Target, the archaeal large ribosomal subunit protein eL14: MSMIEVGAVCVKTYGREKGRRCVVIDTIDKNFVLVTGPPEVTGVKRRRANIKHLEPTGEKIDVKKGSSDEEVAQALQKKGQPQPPRKKSRHATSKTEKGHADE

Starting design, a 90-residue minibinder: QSLRERLYDEAIDRAAEKVGYYLDDDEVDRLLDLMEAAKSKREAERYIDEYLEVLKEYYRENGYSVPILEKVFKTAKEELRKEGLLPPPQ

Here is the predicted structure of the unmutated complex.
């Protein structure tokens, strides 16, 4: 499992924001982190998130613990490369390589 | 997400912003599920109040702040009332 740390870019894998990108901005405990998209950039609201519901993308941006939504938006803009988002990932975006799960 | 779920979710989000305390994904999803399951505005409010009591116990057991949890729930109910989604206060 990749490390989920401040600055990590993740995709939400569960819940009403499933499929959207977010940035970890604080580590609360071993089960929860604080995330934001921010909403105006990715549609993800500033919330505590269960780590089990996040898939790290491997990207990290340069933000500090507790960064504001504006600061996170600026940091995302500095990364500079908007990839075409897969705005709806058909369903399970990352299931392909993990192997399967059975049931 | 239905329009009604979106209105619930947005009210919860506004409450968290006003209070400065953010619920987690499971807490928000559970609230949305409860309000969707309710057959009336009064029942929705009752379910929300009952869930708050369950969360207070968990918060006490884990050393989290019960007063801030109470504040965000109170504020969320106020936001929901503005949208006509809960009955007026008694």
């Amino acid at each position: 499992m990749s490390m989920i740390e401040v600055g990590a870019v993740c995709v939400k894998t569960y819940g009403r924001e499933k499929g959207r990108r977010c940035v970890v901005i604080d580590t609360i405990d071993k089960n929860f982190v604080l995330v934001t998209g921010p909403p105006e950039v990715t549609g993800v609201k500033r919330r505590r998130a269960n780590i089990k519901h996040l898939e790290p993308t491997g990207e990290k941006i340069d933000v500090k613990k507790g960064s504001s939504d504006e600061e996170v938006a600026q940091a995302l803009q500095k990364k500079g490369q908007p990839q075409p988002p897969r705005k709806k990932s058909r369903h399970a975006t990352s299931k392909t390589e993990k192997g399967h799960a059975d049931e | 997400q239905s329009l009604r779920e979106r209105l619930y979710d947005e009210a919860i989000d506004r409450a968290a912003e006003k209070v400065g305390y953010y619920l987690d994904d499971d807490e928000v999803d559970r609230l949305l599920d409860l309000m969707e399951a309710a057959k009336s505005k009064r029942e929705a409010e009752r379910y929300i109040d009952e869930y708050l009591e369950v969360l207070k116990e968990y918060y006490r057991e884990n050393g989290y702040s019960v007063p801030i949890l109470e504040k965000v729930f109170k504020t969320a109910k106020e936001e929901l009332r503005k949208e006509g989604l809960l009955p007026p206060p008694q």

The site on the target comprised the strand residues Lys12, Asp29, Phe32, Leu34, Arg47, Arg48, Ala49 and Asn50, and the loop residues Tyr14, Gly15, Arg16, Glu17, Asn31, Lys45 and Arg46. All structures and binding changes described here came from computational prediction, and none was measured in the lab. Each round mutated the best design so far, called the parent, and was judged against it.

Round 1 combined Gln1Glu, at the binder's N-terminus, with Asp24Glu, in the loop before helix 2. The starting design could not be placed reliably on the target, so neither old residue had assignable contacts. The predicted effect of the pair was to weaken binding. The variant had no reliable placement either, so contacts could not show whether the added charge or the longer acidic side chain was responsible. The starting design remained the parent.

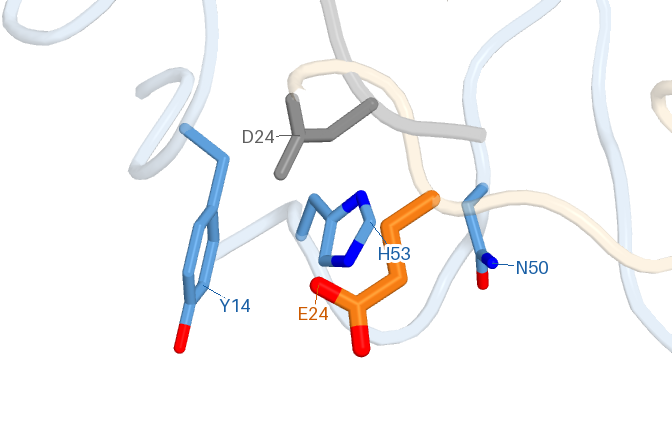
Asp24Glu near target Tyr14, Asn50 and His53, with the parent overlaid on the variant's pose, the old side chain in gray, the new one in orange and target residues in blue. Throughout, dashed lines are the polar contacts of just the one model drawn; the discussion ignores those that don't recur across predictions.

Round 2 made Leu23Pro in the same binder loop, again with no known contacts for the old residue. The prediction for this mutation was weaker binding than the parent's, and it was dropped. No dependable binding mode emerged. Proline lacks a backbone NH and restricts the shape of the chain, and the loop may also have missed the leucine side chain.

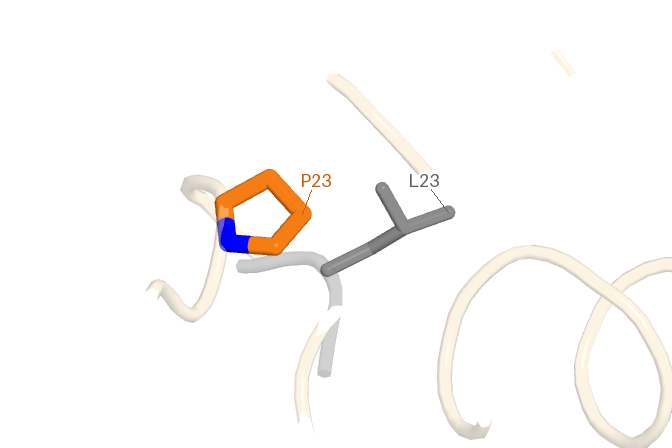
Leu23Pro, with the parent overlaid on the variant's pose and no target residue near enough to draw.

Round 3 tried Tyr64Phe, which removed the hydroxyl from a binder loop residue with no established partner. When binding was modelled, the mutation neither helped nor hurt, and it was not kept. The complex stayed poorly defined, so the result said little about what the hydroxyl could do at an interface.

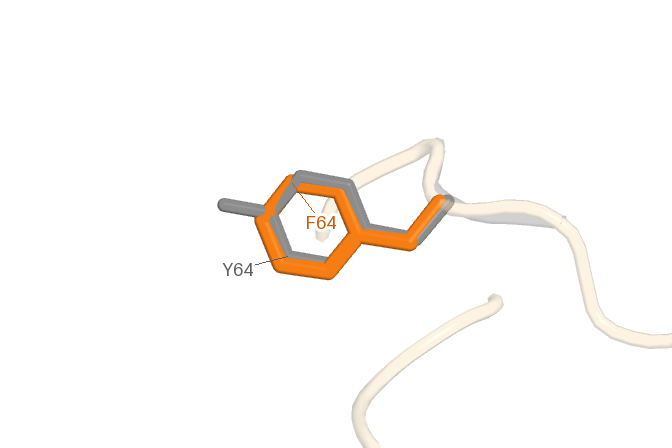
Tyr64Phe, with the parent superposed on the variant's pose and no target residue within drawing range.

Round 4 introduced Leu69Ala in binder helix 4, where no target contact could be assigned to the leucine. What this did to predicted binding was weaken it, so the parent stood. The variant's position on the target was still uncertain. Cutting a helical leucine back to a methyl group may have cost packing within the binder itself.

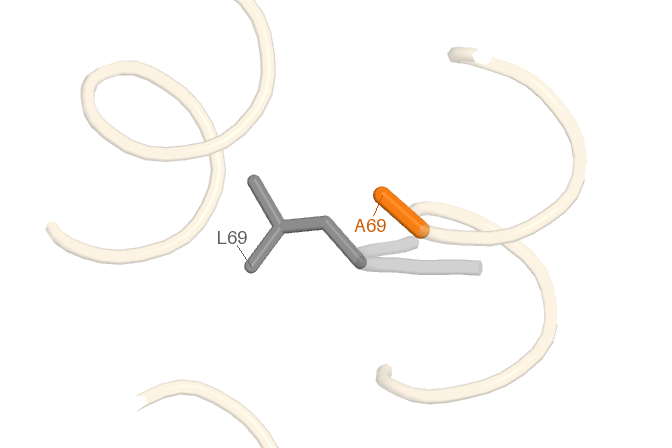
Leu69Ala, with the parent overlaid on the variant's pose and no target residue close enough to show.

Round 5 paired Asp9Glu in binder helix 1 with Asp24Ser in the loop, neither aspartate having a defined partner. Computed binding came out weaker relative to the parent, and both mutations were discarded. One lengthened an acidic side chain and the other removed a charge, but without a trustworthy complex the loss went unexplained.

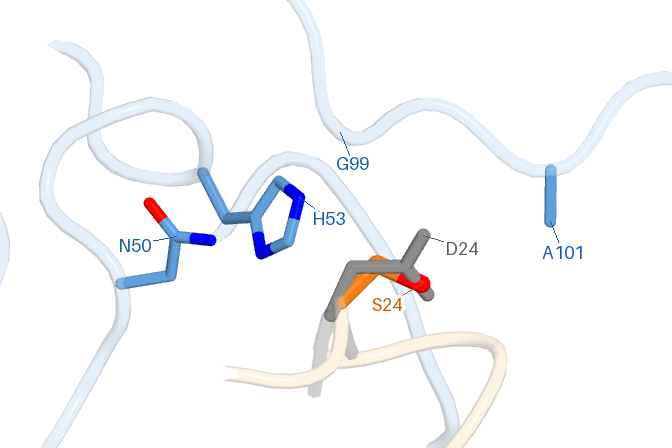
Asp24Ser near target Asn50, His53, Gly99 and Ala101, with the parent overlaid on the variant's pose.

Round 6 changed two other binder aspartates without assignable contacts, through Asp13Glu in helix 1 and Asp25Ser in helix 2. On evaluation, the pair helped predicted binding, and the variant became the parent.

The binder now had a well-defined position. Its Ser25 hydrogen-bonded to target Lys12 and to the backbone of target Arg48, and the main chains of Ser25 and Arg48 also bonded to each other. Binder Glu13 lay near target Asp69, a like charge. A small polar serine plausibly let the backbone approach the target strand, although the two mutations were not tested separately.

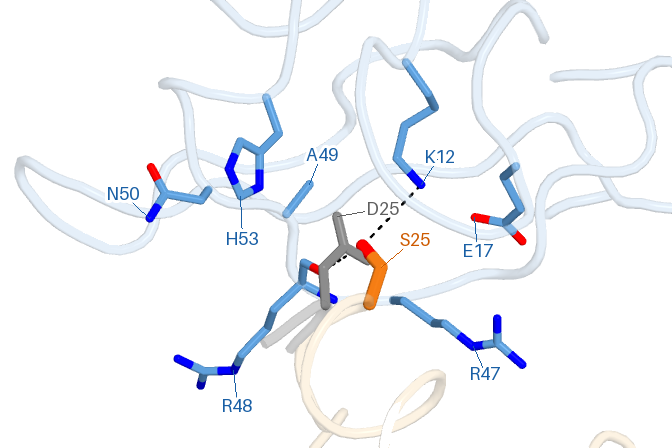
Asp25Ser among target Lys12, Glu17, Arg47, Arg48, Ala49, Asn50 and His53.

Round 7 made Leu23Gln, at a binder loop residue whose main chain hydrogen-bonded to that of target Arg48. The effect was to weaken predicted binding sharply, and the mutation was rejected. The variant could no longer be placed with confidence. Glutamine can make the same backbone bond, so the leucine side chain probably helped hold the loop in shape, a reading that also fit the earlier proline result.

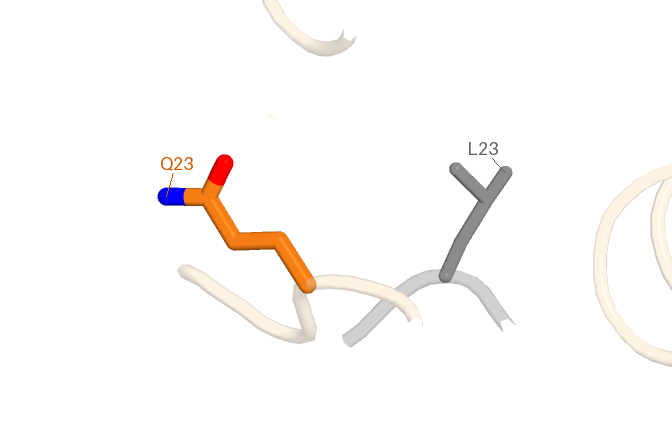
Leu23Gln, with the variant overlaid on the parent's pose and no target residue near enough to draw.

Round 8 tested Val28Tyr in binder helix 2, where the valine rested against target Arg47. For this mutation, the prediction was weakened binding relative to the parent, which kept its valine. The defined binding mode disappeared, suggesting that a tyrosine ring was too large for the space beside the arginine.

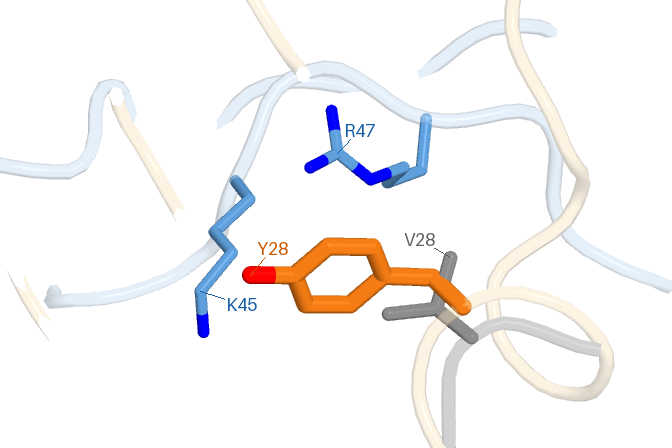
Val28Tyr beside target Lys45 and Arg47.

Round 9 introduced Glu36Asn further along binder helix 2, where the glutamate only grazed target Arg16. Modelling indicated that the mutation helped binding, and it was carried forward. Asn36 made equally marginal contact with Arg16, so the contacts did not explain the gain.

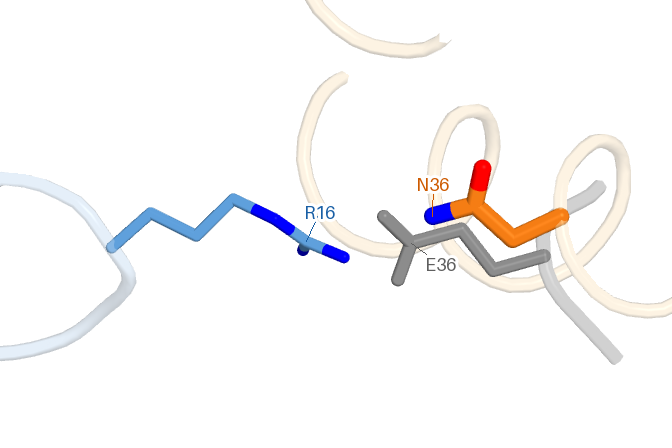
Glu36Asn near target Arg16.

Round 10 combined Glu13Asp, a return to the starting residue, with Ala16Gln, both in binder helix 1. In the current parent, Glu13 lay against target Lys45 and formed a salt bridge with target Arg47, while Ala16 had no consistent contact. Together the mutations strengthened predicted binding, and both entered the parent.

Asp13 kept the glutamate's contacts and added a salt bridge to Lys45, and Gln16 reached over to lie against Arg47. Elsewhere, binder Asp9 gained a salt bridge to Lys45 and binder Ser25 settled against Arg47. Ser25 gave up its side-chain hydrogen bonds to target Lys12 and Arg48, and binder Asp24 lost contact with Arg48. Fuller engagement of Lys45 and Arg47 probably outweighed these losses, though neither mutation could be credited alone.

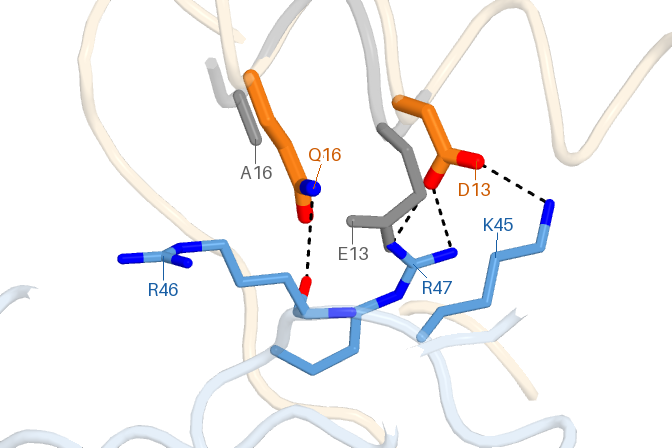
Glu13Asp and Ala16Gln with target Lys45, Arg46 and Arg47.

Round 11 made Val28Glu, putting an acid in place of the binder valine that leaned on target Arg47. Predicted binding was much weaker than the parent's, and the mutation was dropped.

Glu28 did form salt bridges with target Lys45 and Arg47, but the binder shifted. Its Tyr21 and Asp24 picked up contacts with target Arg48, while its Asp9 lost the salt bridge to Arg47 and its Asp26 came away from target Tyr14. The new acid may have competed for basic residues that helix 1 already served. Taken with the tyrosine result, this suggested that the position needed a compact nonpolar side chain.

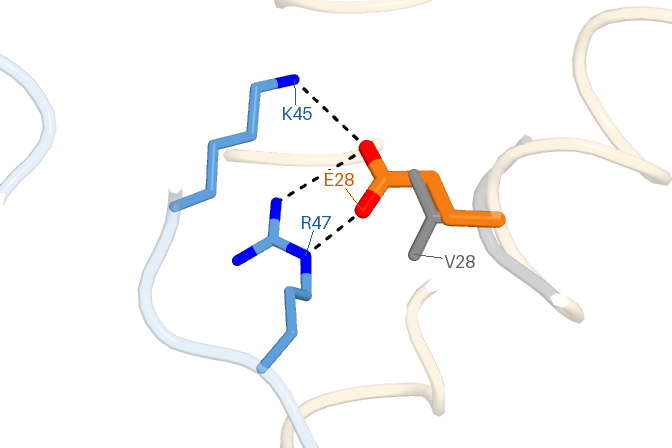
Val28Glu beside target Lys45 and Arg47.

Round 12 paired Leu32Met in binder helix 2 with Tyr64Phe. The leucine had been in contact with target Arg16, and the tyrosine had hydrogen-bonded to target Asp29. When binding was computed, the pair hurt it badly, and neither was kept. Neither new residue held a steady contact with the target. Phenylalanine lacks the hydroxyl for that hydrogen bond, and flexible methionine may have made a poorer surface for Arg16, but this round could not apportion the loss.

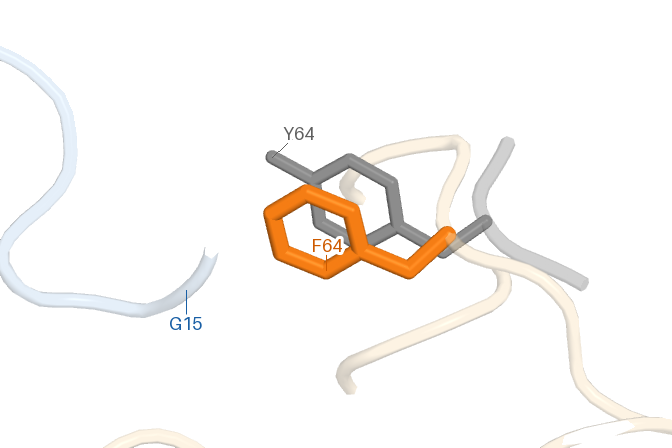
Tyr64Phe near target Gly15, with the parent overlaid on the variant's pose.

Round 13 combined Gln16Asp with Leu23Phe. Binder Gln16 had lain against target Arg47, and binder Leu23 had made the main-chain bond to target Arg48. The two mutations greatly weakened predicted binding and were discarded. No reliable complex remained to inspect. Aspartate may have been too short to replace the glutamine's packing, or the aromatic ring may have distorted the loop.

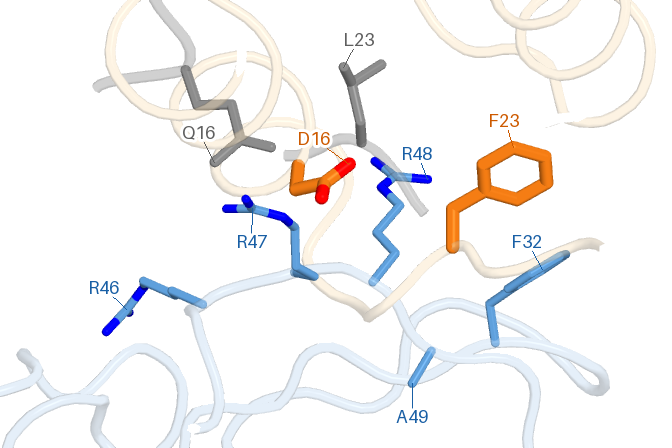
Leu23Phe and Gln16Asp near target Phe32, Arg46, Arg47, Arg48 and Ala49, with the variant overlaid on the parent's pose.

Round 14 tried Val28Tyr on the updated parent, in which the valine still touched target Arg47. The prediction was far weaker binding relative to that parent, and valine stayed. As in round 8, the binder lost its defined position, so the intervening mutations had apparently made no room for a ring.

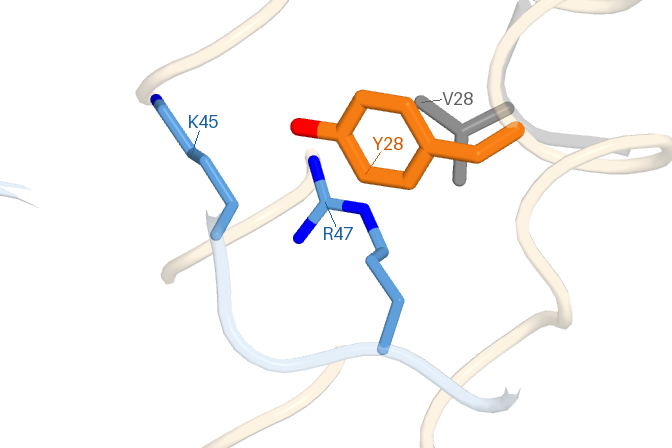
Val28Tyr near target Lys45 and Arg47, with the variant overlaid on the parent's pose.

Round 15 made Tyr64Ser, replacing the binder tyrosine that hydrogen-bonded to target Asp29. Evaluated against the parent, it neither helped nor hurt predicted binding and was not adopted. Ser64 had no lasting target contact, so both the ring and its hydrogen bond appeared dispensable. This made Leu32Met the likelier cause of the loss in round 12, although it was never tested alone.

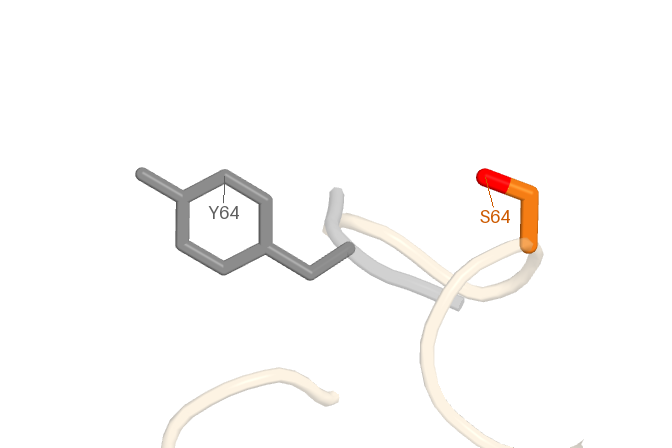
Tyr64Ser, with the parent overlaid on the variant's pose and no target residue within drawing range.

Round 16 introduced Leu32Val, shortening the binder side chain that sat against target Arg16. Its predicted effect was to strengthen binding, and the variant became the parent. Val32 still touched Arg16. That arginine traded a salt bridge with binder Glu5 for one with binder Asp9, and lost a backbone hydrogen bond with binder Asp29. Binder Asp13 also lost its bridge to target Lys45. Valine, shorter and more rigid than leucine or methionine, may have supported Arg16 while letting it settle nearer Asp9.

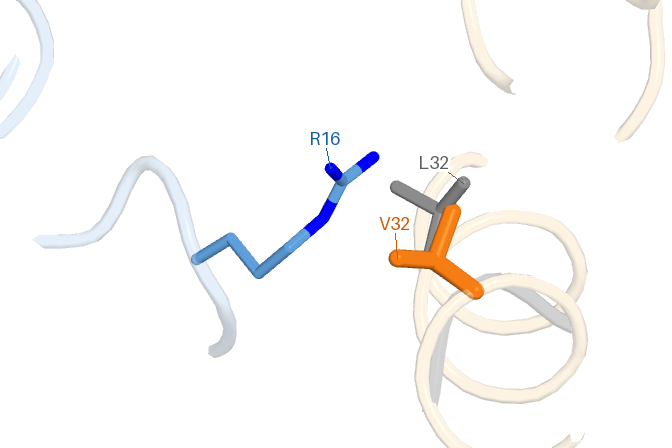
Leu32Val beside target Arg16, with the parent overlaid on the variant's pose.

Round 17 tested Asp26Ala near the start of binder helix 2, where the aspartate touched target Tyr14 and hydrogen-bonded to target His53. Computed binding improved relative to the parent, and the mutation was kept. Ala26 retained the Tyr14 contact without the bond to His53, and neighbouring Ser25 regained its hydrogen bond to target Lys12. A methyl group probably suited the aromatic surface better than a carboxylate, which is costly to remove from water.

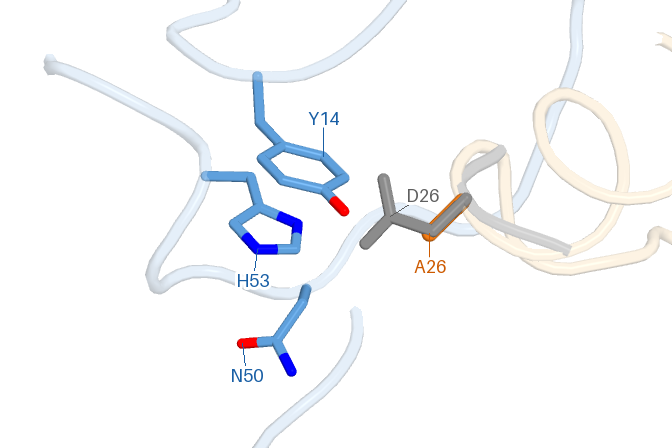
Asp26Ala with target Tyr14, Asn50 and His53.

The best design overall was the product of round 17: QSLRERLYDEAIDRAQEKVGYYLDSAEVDRLVDLMNAAKSKREAERYIDEYLEVLKEYYRENGYSVPILEKVFKTAKEELRKEGLLPPPQ

It differed from the start by Ala16Gln, Asp25Ser, Asp26Ala, Leu32Val and Glu36Asn, position 13 having returned to aspartate. It was predicted to bind far better than the starting design, with a confidently modelled interface.

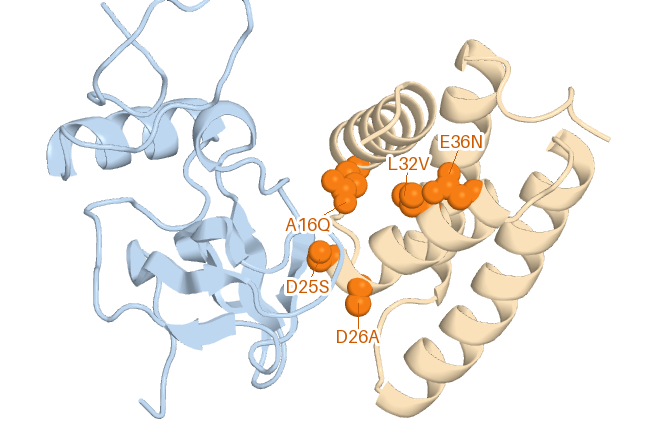
The whole final complex, with the target in pale blue, the binder in pale orange and the side chains that differ from the start as orange spheres.

Against this basic site, the predictions favored acids at particular binder positions. Asp9 formed salt bridges with target Arg16, Lys45 and Arg47, binder Asp13 paired with Arg47, and binder Asp29 paired with Arg16. A neutral glutamine at binder position 16 reached the backbone of target Arg46. The binder's loop ran along the target strand, with Leu23 and Ser25 bonded to the main chain of target Arg48. Around them, binder Tyr21 lay against Arg48, binder Tyr22 covered target Leu34, Arg46 and Arg47, and binder Asp24 touched target Phe32.

Along binder helix 2, the predictions favored small side chains: serine at 25 by target Lys12, alanine at 26 on target Tyr14, valine at 28 on target Arg47 and valine at 32 on target Arg16. Asparagine was preferred to glutamate at 36 for no evident reason, and position 64 tolerated the loss of its tyrosine. They disfavored replacing binder Leu23, putting a ring or an acid at 28, trimming binder Leu69 and, less certainly, placing methionine at 32. Despite the target's many positive charges, the close-packed positions on helix 2 fared best in the models with compact, uncharged residues.